Side-chain edits to a nanobody against an inosine monophosphate dehydrogenase-related protein

The target is an inosine monophosphate dehydrogenase-related protein from Oceanospirillaceae, possibly a single domain of it. The binder is a 119-residue nanobody (VHH), numbered sequentially rather than by an antibody scheme. All structures and binding effects described here are computed, not measured.

Target sequence: MLKVKDIIRRRITALTPEMGLKEAVDKITEAGVLGLPVVDEHGELQGFVSEQDCLTRLLTESYHCDSHITVADIMRKNPLHLSEDLTVFSAAQLMGSGKPKVFPITREGKFVGILTRGHVVQALAESLEACKAF

Starting design: EVQLLESGGGLVQPGGSLRLSCAASGRISDLDLMAWFRQAPGKERELVSEILRSGFTAYADSVKGRFTISRDNSKNTLYLQMNSLKPEDTAVYYCNALRFSGGSTTYYWGQGTLVTVSS

Structure prediction before any mutation:
């Protein structure tokens, strides 16, 4: 049985709650993803910041220079996330239409990686291929 | 918020059967997923079976064909029917639930019930 922990991307830069808005924007842009998880010094998932969250805040603040806006001020607290112990089949159904394209993955509250629809689609396609090949 | 309470564990001989129950303090029809996990002494906790709100079920390979997960929404109770039990099934069994609400994920855990399979 294929589990989420077998297919997640573990190498991902997380944001911290204390990080400034500008640095967070730079990291999200550099990572080439639509948003990044926010993780505290103990490795626990605290939130999520999307590009849209950043854009919304920048537009409403008439930003000229680095203010005291931090990731904690804008992050989505208690974000949608999944356990690494779920089956890929269950995760695929939970990630249905209208859900985020990137899910933080946890093990007992600790952030361990991200799961995208691309990861799930690839894993299910490989399972179909194995069923056909013999 | 939902509280989960397991029952039905005990001592059983190899080849025997047990039925675990997990009573929820809230409506289980509002939960996106419920599951059974187990943890044997000295081992990592592992998924045994899961059931989605849609009724889709999945099983660990080690229990497939022997265990059946089910739920009764009217009684707010999750079940695990365990047949053809083996010594390797000895563990503390935990009830687990996941709920998406308001853009958030909440997990709920029970305290566990001990299942011992021994001659």

The site centers on a target loop from Asn78 to Thr87 and the adjoining helix, which presents Phe89, Ser90, Gln93 and Leu94. In the starting design, the binder's CDR3 runs along the loop, CDR2 meets Thr87 and the helix, and Leu33 of CDR1 touches target Leu86. From the framework, Phe37 rests against target Asp85 and Glu44 forms a salt bridge with target Arg107. Each variant is made by editing the incumbent, the best design up to that point, and is compared with it.

(1) The S104T and Y107F variant is predicted to gain affinity, and it becomes the incumbent. In CDR3, Thr104 keeps the serine's contact with target Asn78, including the hydrogen bond to its backbone. Phe107 stays against target Ser83 but gives up the tyrosine's hydrogen bond there. Threonine's branching may steady the loop, although the contacts do not explain the gain and the two edits cannot be separated.

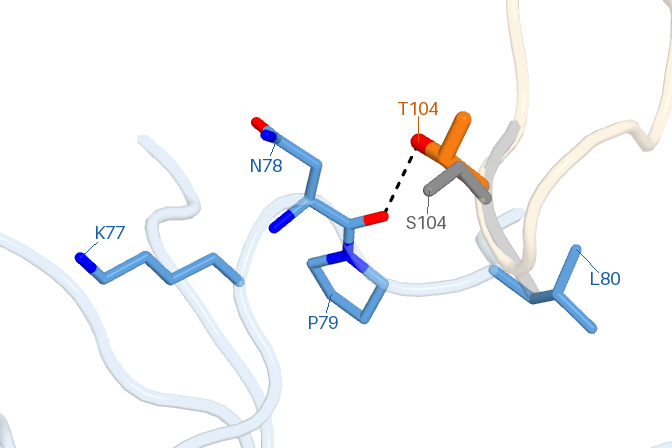
S104T beside target Lys77, Asn78, Pro79 and Leu80, with the old side chain in gray, the new one in orange and target residues in blue. These views use one predicted model apiece and draw its polar contacts as dashes; the text follows the consensus of the predictions, so the two can differ.

(2) According to the model, E50D with T104V likely diminishes binding greatly, and no reliable complex emerges. In the incumbent, Glu50 of CDR2 hydrogen-bonds to the backbone of target Thr87 and to the Thr87 and Ser90 side chains. Aspartate, one carbon shorter, may not reach them. Valine mimics the shape of Thr104 but has no hydroxyl to offer target Asn78.

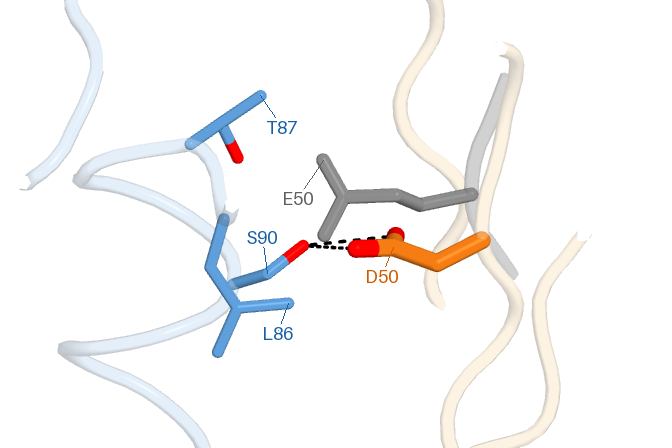
E50D with target Leu86, Thr87 and Ser90.

(3) Consider L33W with F56T, a pair that tends to leave predicted binding about the same, so the incumbent stays. Trp33 extends the leucine's contact with target Leu86 to Leu94, and binder Phe107 picks up target Leu82. In CDR2, the smaller Thr56 keeps target Phe89 but loses Gln93. Hydrogen bonds from binder Glu50 and Asp61 to the backbones of target Thr87 and Met1 also disappear, so gains and losses may cancel.

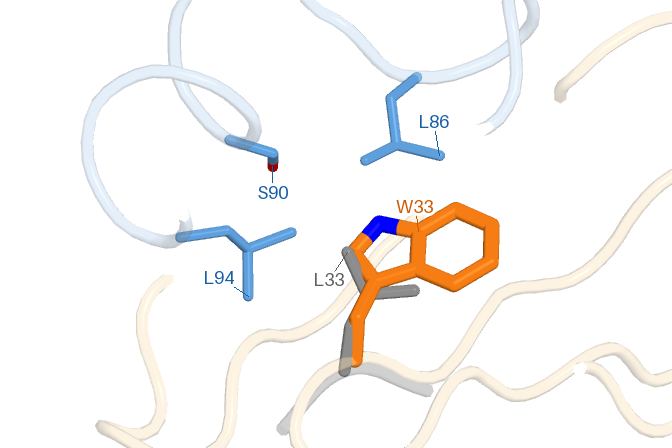
L33W with target Leu86, Ser90 and Leu94.

(4) The L33F and G103M variant loses a great deal of predicted affinity. Phe33 touches target Leu94 as well as Leu86. Met103 in CDR3 retains the glycine's backbone hydrogen bond with target Leu80 and adds contact with target Arg76, Leu80 and Pro100. However, binder Glu50, Asp61 and Thr104 lose their bonds to the target backbone at Thr87, Met1 and Asn78. The added bulk may shift the binder away from these polar partners.

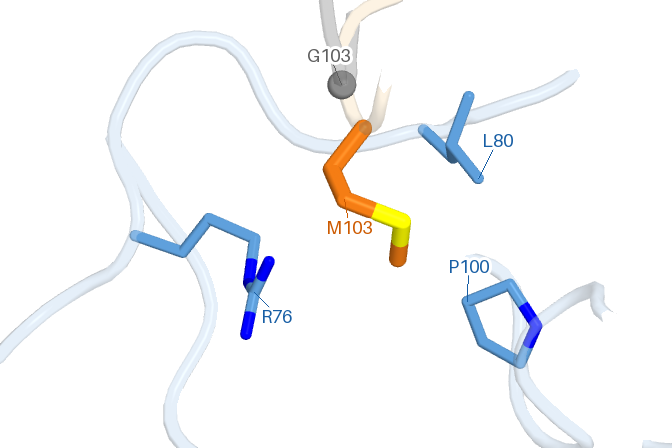
G103M with target Arg76, Leu80 and Pro100.

(5) From what the model says, F56M with S101A likely enhances binding, and both edits are carried forward. Phe56 lay against target Phe89 and Gln93, whereas Met56 here touches only Gln93. CDR3 position 101 has no lasting target contact as serine or alanine. Flexible methionine may suit the helix surface, but the contacts alone do not account for the improvement.

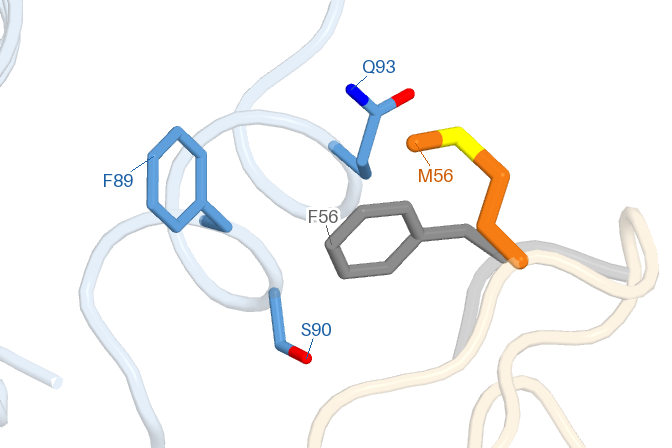
F56M with target Phe89, Ser90 and Gln93.

(6) Consider E50Q with G103N, which tends to worsen modelled binding sharply and leaves the binder's position uncertain. Glutamine has the length of Glu50 but replaces its charged carboxylate with a neutral amide, probably a weaker acceptor for target Thr87 and Ser90. Asparagine adds a side chain where Gly103 pairs with the backbone of target Leu80. Either change could be responsible.

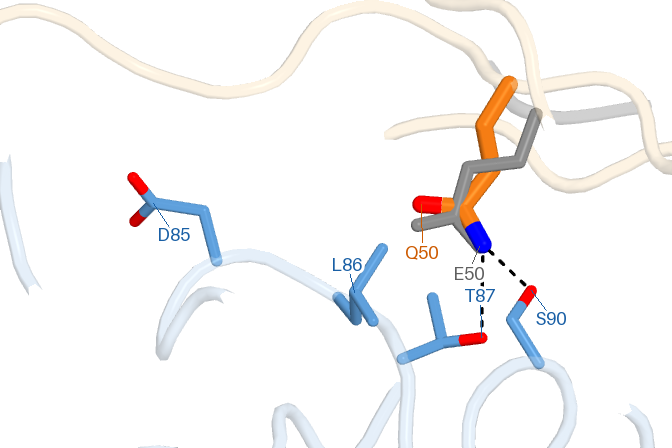
E50Q with target Asp85, Leu86, Thr87 and Ser90.

(7) The L33I and T105Y variant is expected to lose much of its affinity, and the model finds no convincing arrangement for it. Isoleucine moves the branch point of the side chain that touches target Leu86. In CDR3, Thr105 lies against target His81 and hydrogen-bonds to its backbone, an interaction that tyrosine's much more distant hydroxyl is unlikely to reproduce.

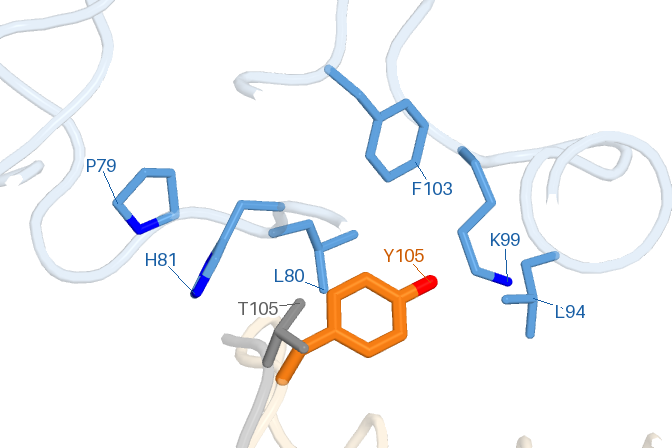
T105Y, superimposed on the earlier design's pose, with target Pro79, Leu80, His81, Leu94, Lys99 and Phe103.

(8) The model indicates that T104I with F107W likely diminishes binding substantially. Trp107 keeps the phenylalanine's contacts with target Leu82 and Ser83 and adds Leu86, while binder Leu98 gains contact with target Leu94. Ile104 still touches target Asn78 but no longer hydrogen-bonds to it. The extra hydrophobic contact may not repay that lost bond, or the larger ring may itself fit poorly.

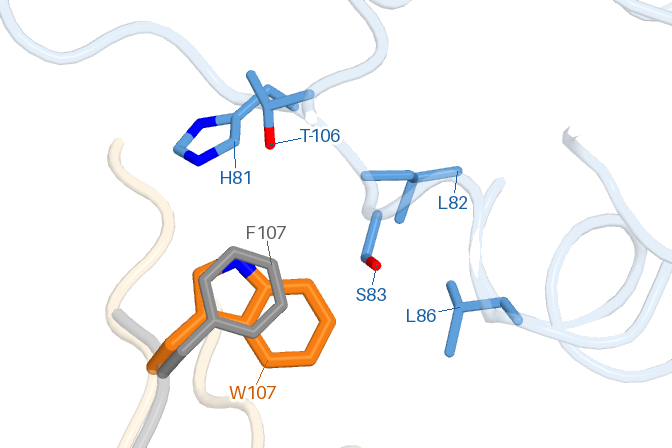
F107W with target His81, Leu82, Ser83, Leu86 and Thr106.

(9) Consider A58V with R99K, which tends to improve predicted binding and gives the new incumbent. Ala58 in CDR2 only grazed target Thr87, whereas Val58 sits against both Thr87 and Met1. Binder position 99 in CDR3 stays positively charged and has no consistent target contact before or after. Valine filling a small gap is the more visible explanation, though it is not tested alone.

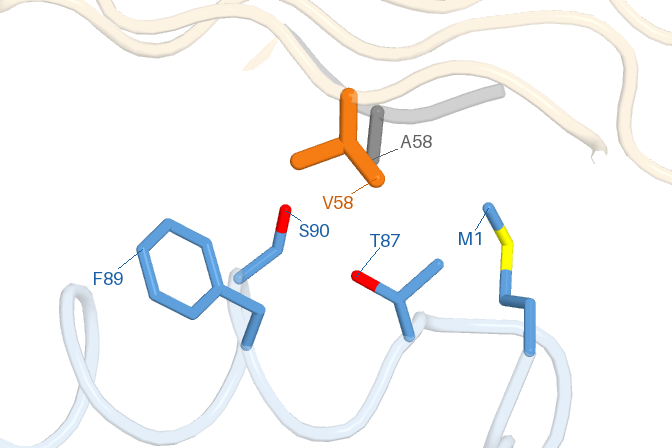
A58V with target Met1, Thr87, Phe89 and Ser90.

(10) The V58G and G103M variant shows a large computed loss of affinity, with no dependable binding geometry. Glycine removes the side chain that touches target Met1 and Thr87. Methionine again adds bulk beside target Leu80, as in variant 4, so the two results together cast suspicion on enlarging Gly103.

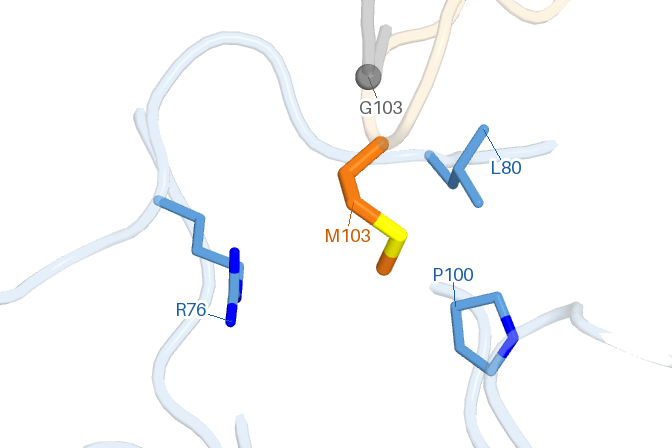
G103M with target Arg76, Leu80 and Pro100.

(11) By the model's estimate, L33N with F100L likely weakens binding severely, and the binder cannot be placed with assurance. Phe100 in CDR3 spans target Leu80, Leu82, Leu94 and Lys99, a largely hydrophobic patch that the smaller leucine may underfill. Asn33 would also put a polar amide where leucine met the nonpolar target Leu86.

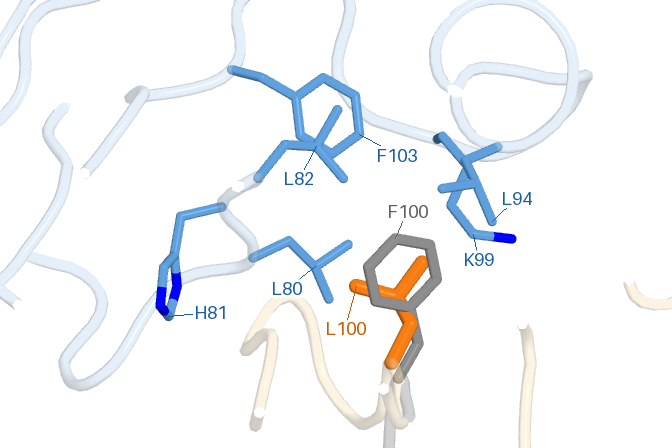
F100L, superimposed on the earlier design's pose, with target Leu80, His81, Leu82, Leu94, Lys99 and Phe103.

(12) Consider T105I with F107L, which tends to worsen predicted binding markedly and yields no trustworthy complex. Isoleucine keeps the branching of Thr105 but lacks a hydroxyl for the backbone of target His81. Leucine replaces the flat ring lying over target Leu82 and Ser83. Both edits may loosen the hold of CDR3 on the same stretch of loop.

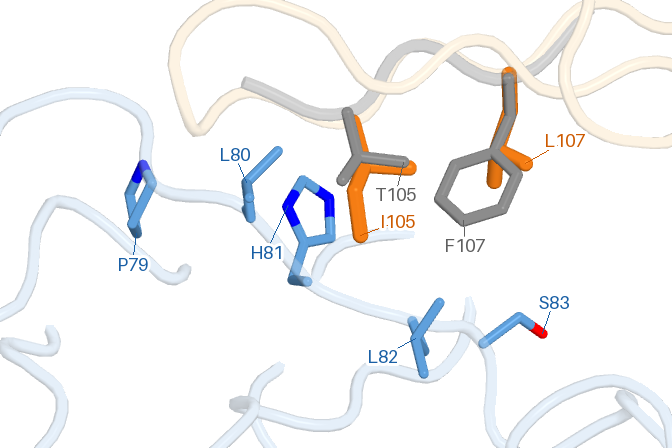
T105I and F107L, superimposed on the earlier design's pose, with target Pro79, Leu80, His81, Leu82 and Ser83.

(13) The E50D and F107H variant is predicted to lose affinity heavily, and its orientation is unresolved. Aspartate again shortens the side chain that bonds to target Thr87 and Ser90, while histidine brings a smaller, more polar ring to target Leu82 and Ser83. The similar result in variant 2 points toward E50D without clearing F107H.

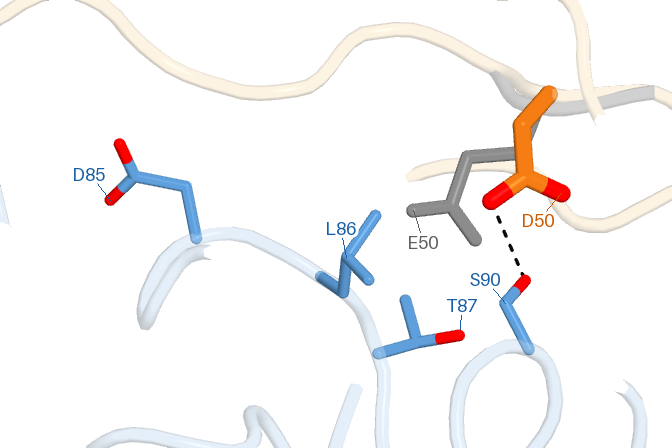
E50D with target Asp85, Leu86, Thr87 and Ser90.

(14) From the model's results, V58L with T104F likely reduces binding by a wide margin, leaving no credible complex to inspect. Leucine may be too long for the space valine occupies by target Met1 and Thr87. Phenylalanine adds bulk at target Asn78 and, like valine and isoleucine before it, removes the hydroxyl at binder position 104.

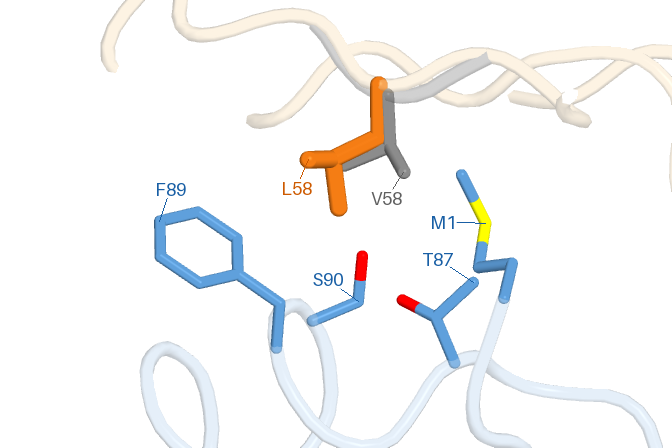
V58L with target Met1, Thr87, Phe89 and Ser90.

(15) Consider T104S with F107Y, which tends to worsen computed binding and is not kept. These edits reverse those of variant 1. Tyr107 regains its hydrogen bond to the backbone of target Ser83 but loses contact with Leu82. Ser104 touches target Asn78 without the hydrogen bond it made in the starting design, which suggests that serine holds this bond less consistently than threonine.

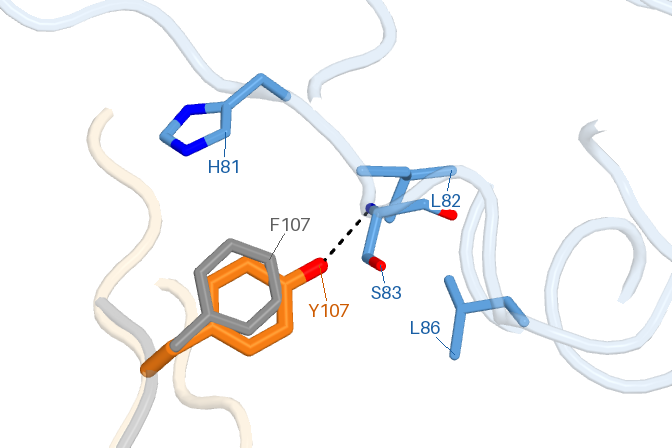
F107Y with target His81, Leu82, Ser83 and Leu86.

(16) The L98N and F107L variant suffers a steep drop in predicted affinity, and the model settles on no clear placement. Leu98 in CDR3 touches target Leu94, a nonpolar partner poorly matched to asparagine. Leucine at 107 again removes the ring from target Leu82 and Ser83. As in variant 12, its effect cannot be separated from the accompanying edit.

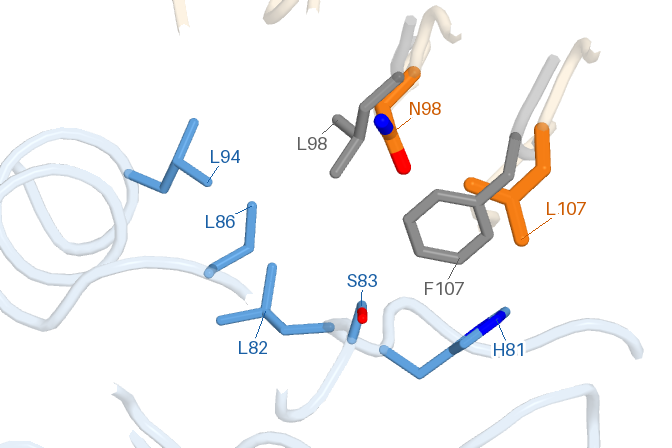
F107L and L98N with target His81, Leu82, Ser83, Leu86 and Leu94.

(17) According to the model, M56F with T104S likely diminishes binding. Met56 touches both target Phe89 and Gln93 in the incumbent, whereas the restored phenylalanine reaches only Phe89. Ser104 again contacts target Asn78 without a hydrogen bond. The result agrees with variants 1, 5 and 15, though it isolates neither edit.

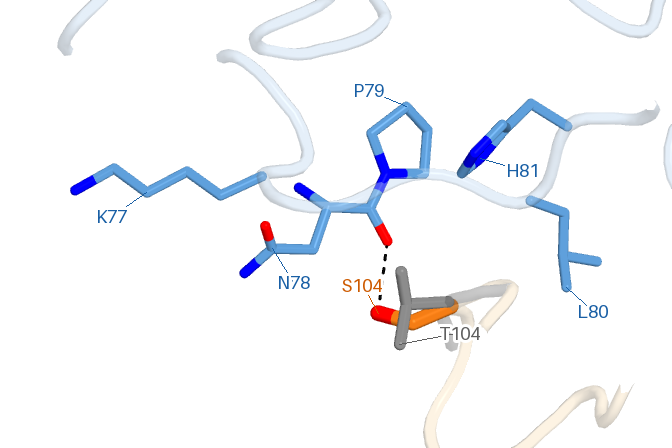
T104S with target Lys77, Asn78, Pro79, Leu80 and His81.

(18) Consider L52D with G103S, which tends to worsen predicted binding greatly and produces no well-defined complex. Leu52 in CDR2 lies against target Ser90, Gln93 and Leu94, where burying a charged aspartate would probably be costly. Serine is a small addition, but it may restrict the backbone shape with which Gly103 pairs with target Leu80.

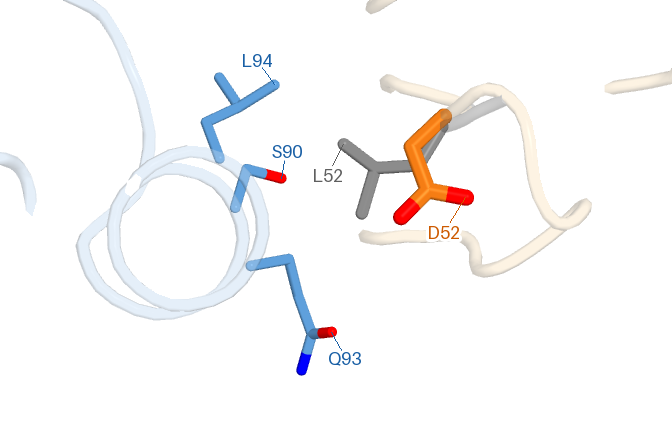
L52D, superimposed on the earlier design's pose, with target Ser90, Gln93 and Leu94.

The best design overall is variant 9, which carries F56M, A58V, R99K, S101A, S104T and Y107F. It is predicted to bind far better than the starting design, and its modelled interface is of moderate confidence.

Final design: EVQLLESGGGLVQPGGSLRLSCAASGRISDLDLMAWFRQAPGKERELVSEILRSGMTVYADSVKGRFTISRDNSKNTLYLQMNSLKPEDTAVYYCNALKFAGGTTTFYWGQGTLVTVSS

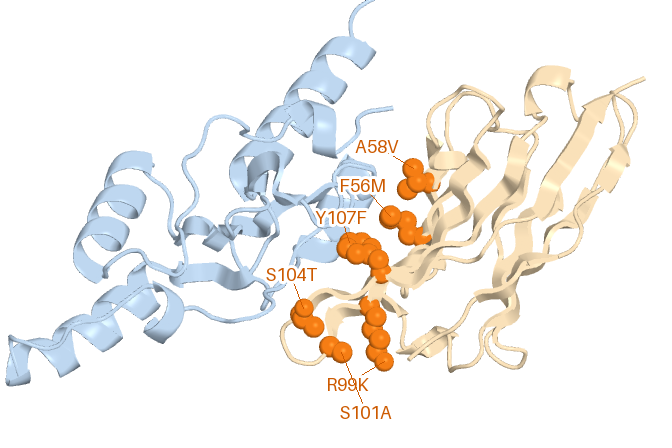
The whole final complex, with the target in pale blue, the binder in pale orange and side chains that differ from the start as orange spheres.

Because every variant contains two edits, the preferences at single positions are inferences. Along the target loop, the predictions favor a CDR3 that hydrogen-bonds to the backbone: glycine at 103 for target Leu80, and threonines at 104 and 105 for target Asn78 and His81. They also favor keeping glutamate at binder position 50, with the length and charge to engage target Thr87 and Ser90. Framework Asp61 adds a bond to the backbone of target Met1, and Phe37 remains against target Asp85.

Around these polar contacts, the predictions favor nonpolar side chains of matched size. Binder Phe100 covers the patch of target Leu80, Leu82 and Leu94, and Phe107 covers Leu82 and Ser83. Binder leucines at 33, 52 and 98 meet target Leu86 and the helix, Met56 lies by target Phe89 and Gln93, and Val58 fits against target Met1 and Thr87.

The changes to avoid, on these predictions, are shortening or neutralizing Glu50, adding a side chain at 103, replacing the threonines at 104 and 105 with hydrophobic or bulky residues, shrinking the rings at 100 and 107, and placing polar groups against the target's leucines. Larger side chains that add contacts bring no predicted gain in the variants that also lose hydrogen bonds to the target backbone.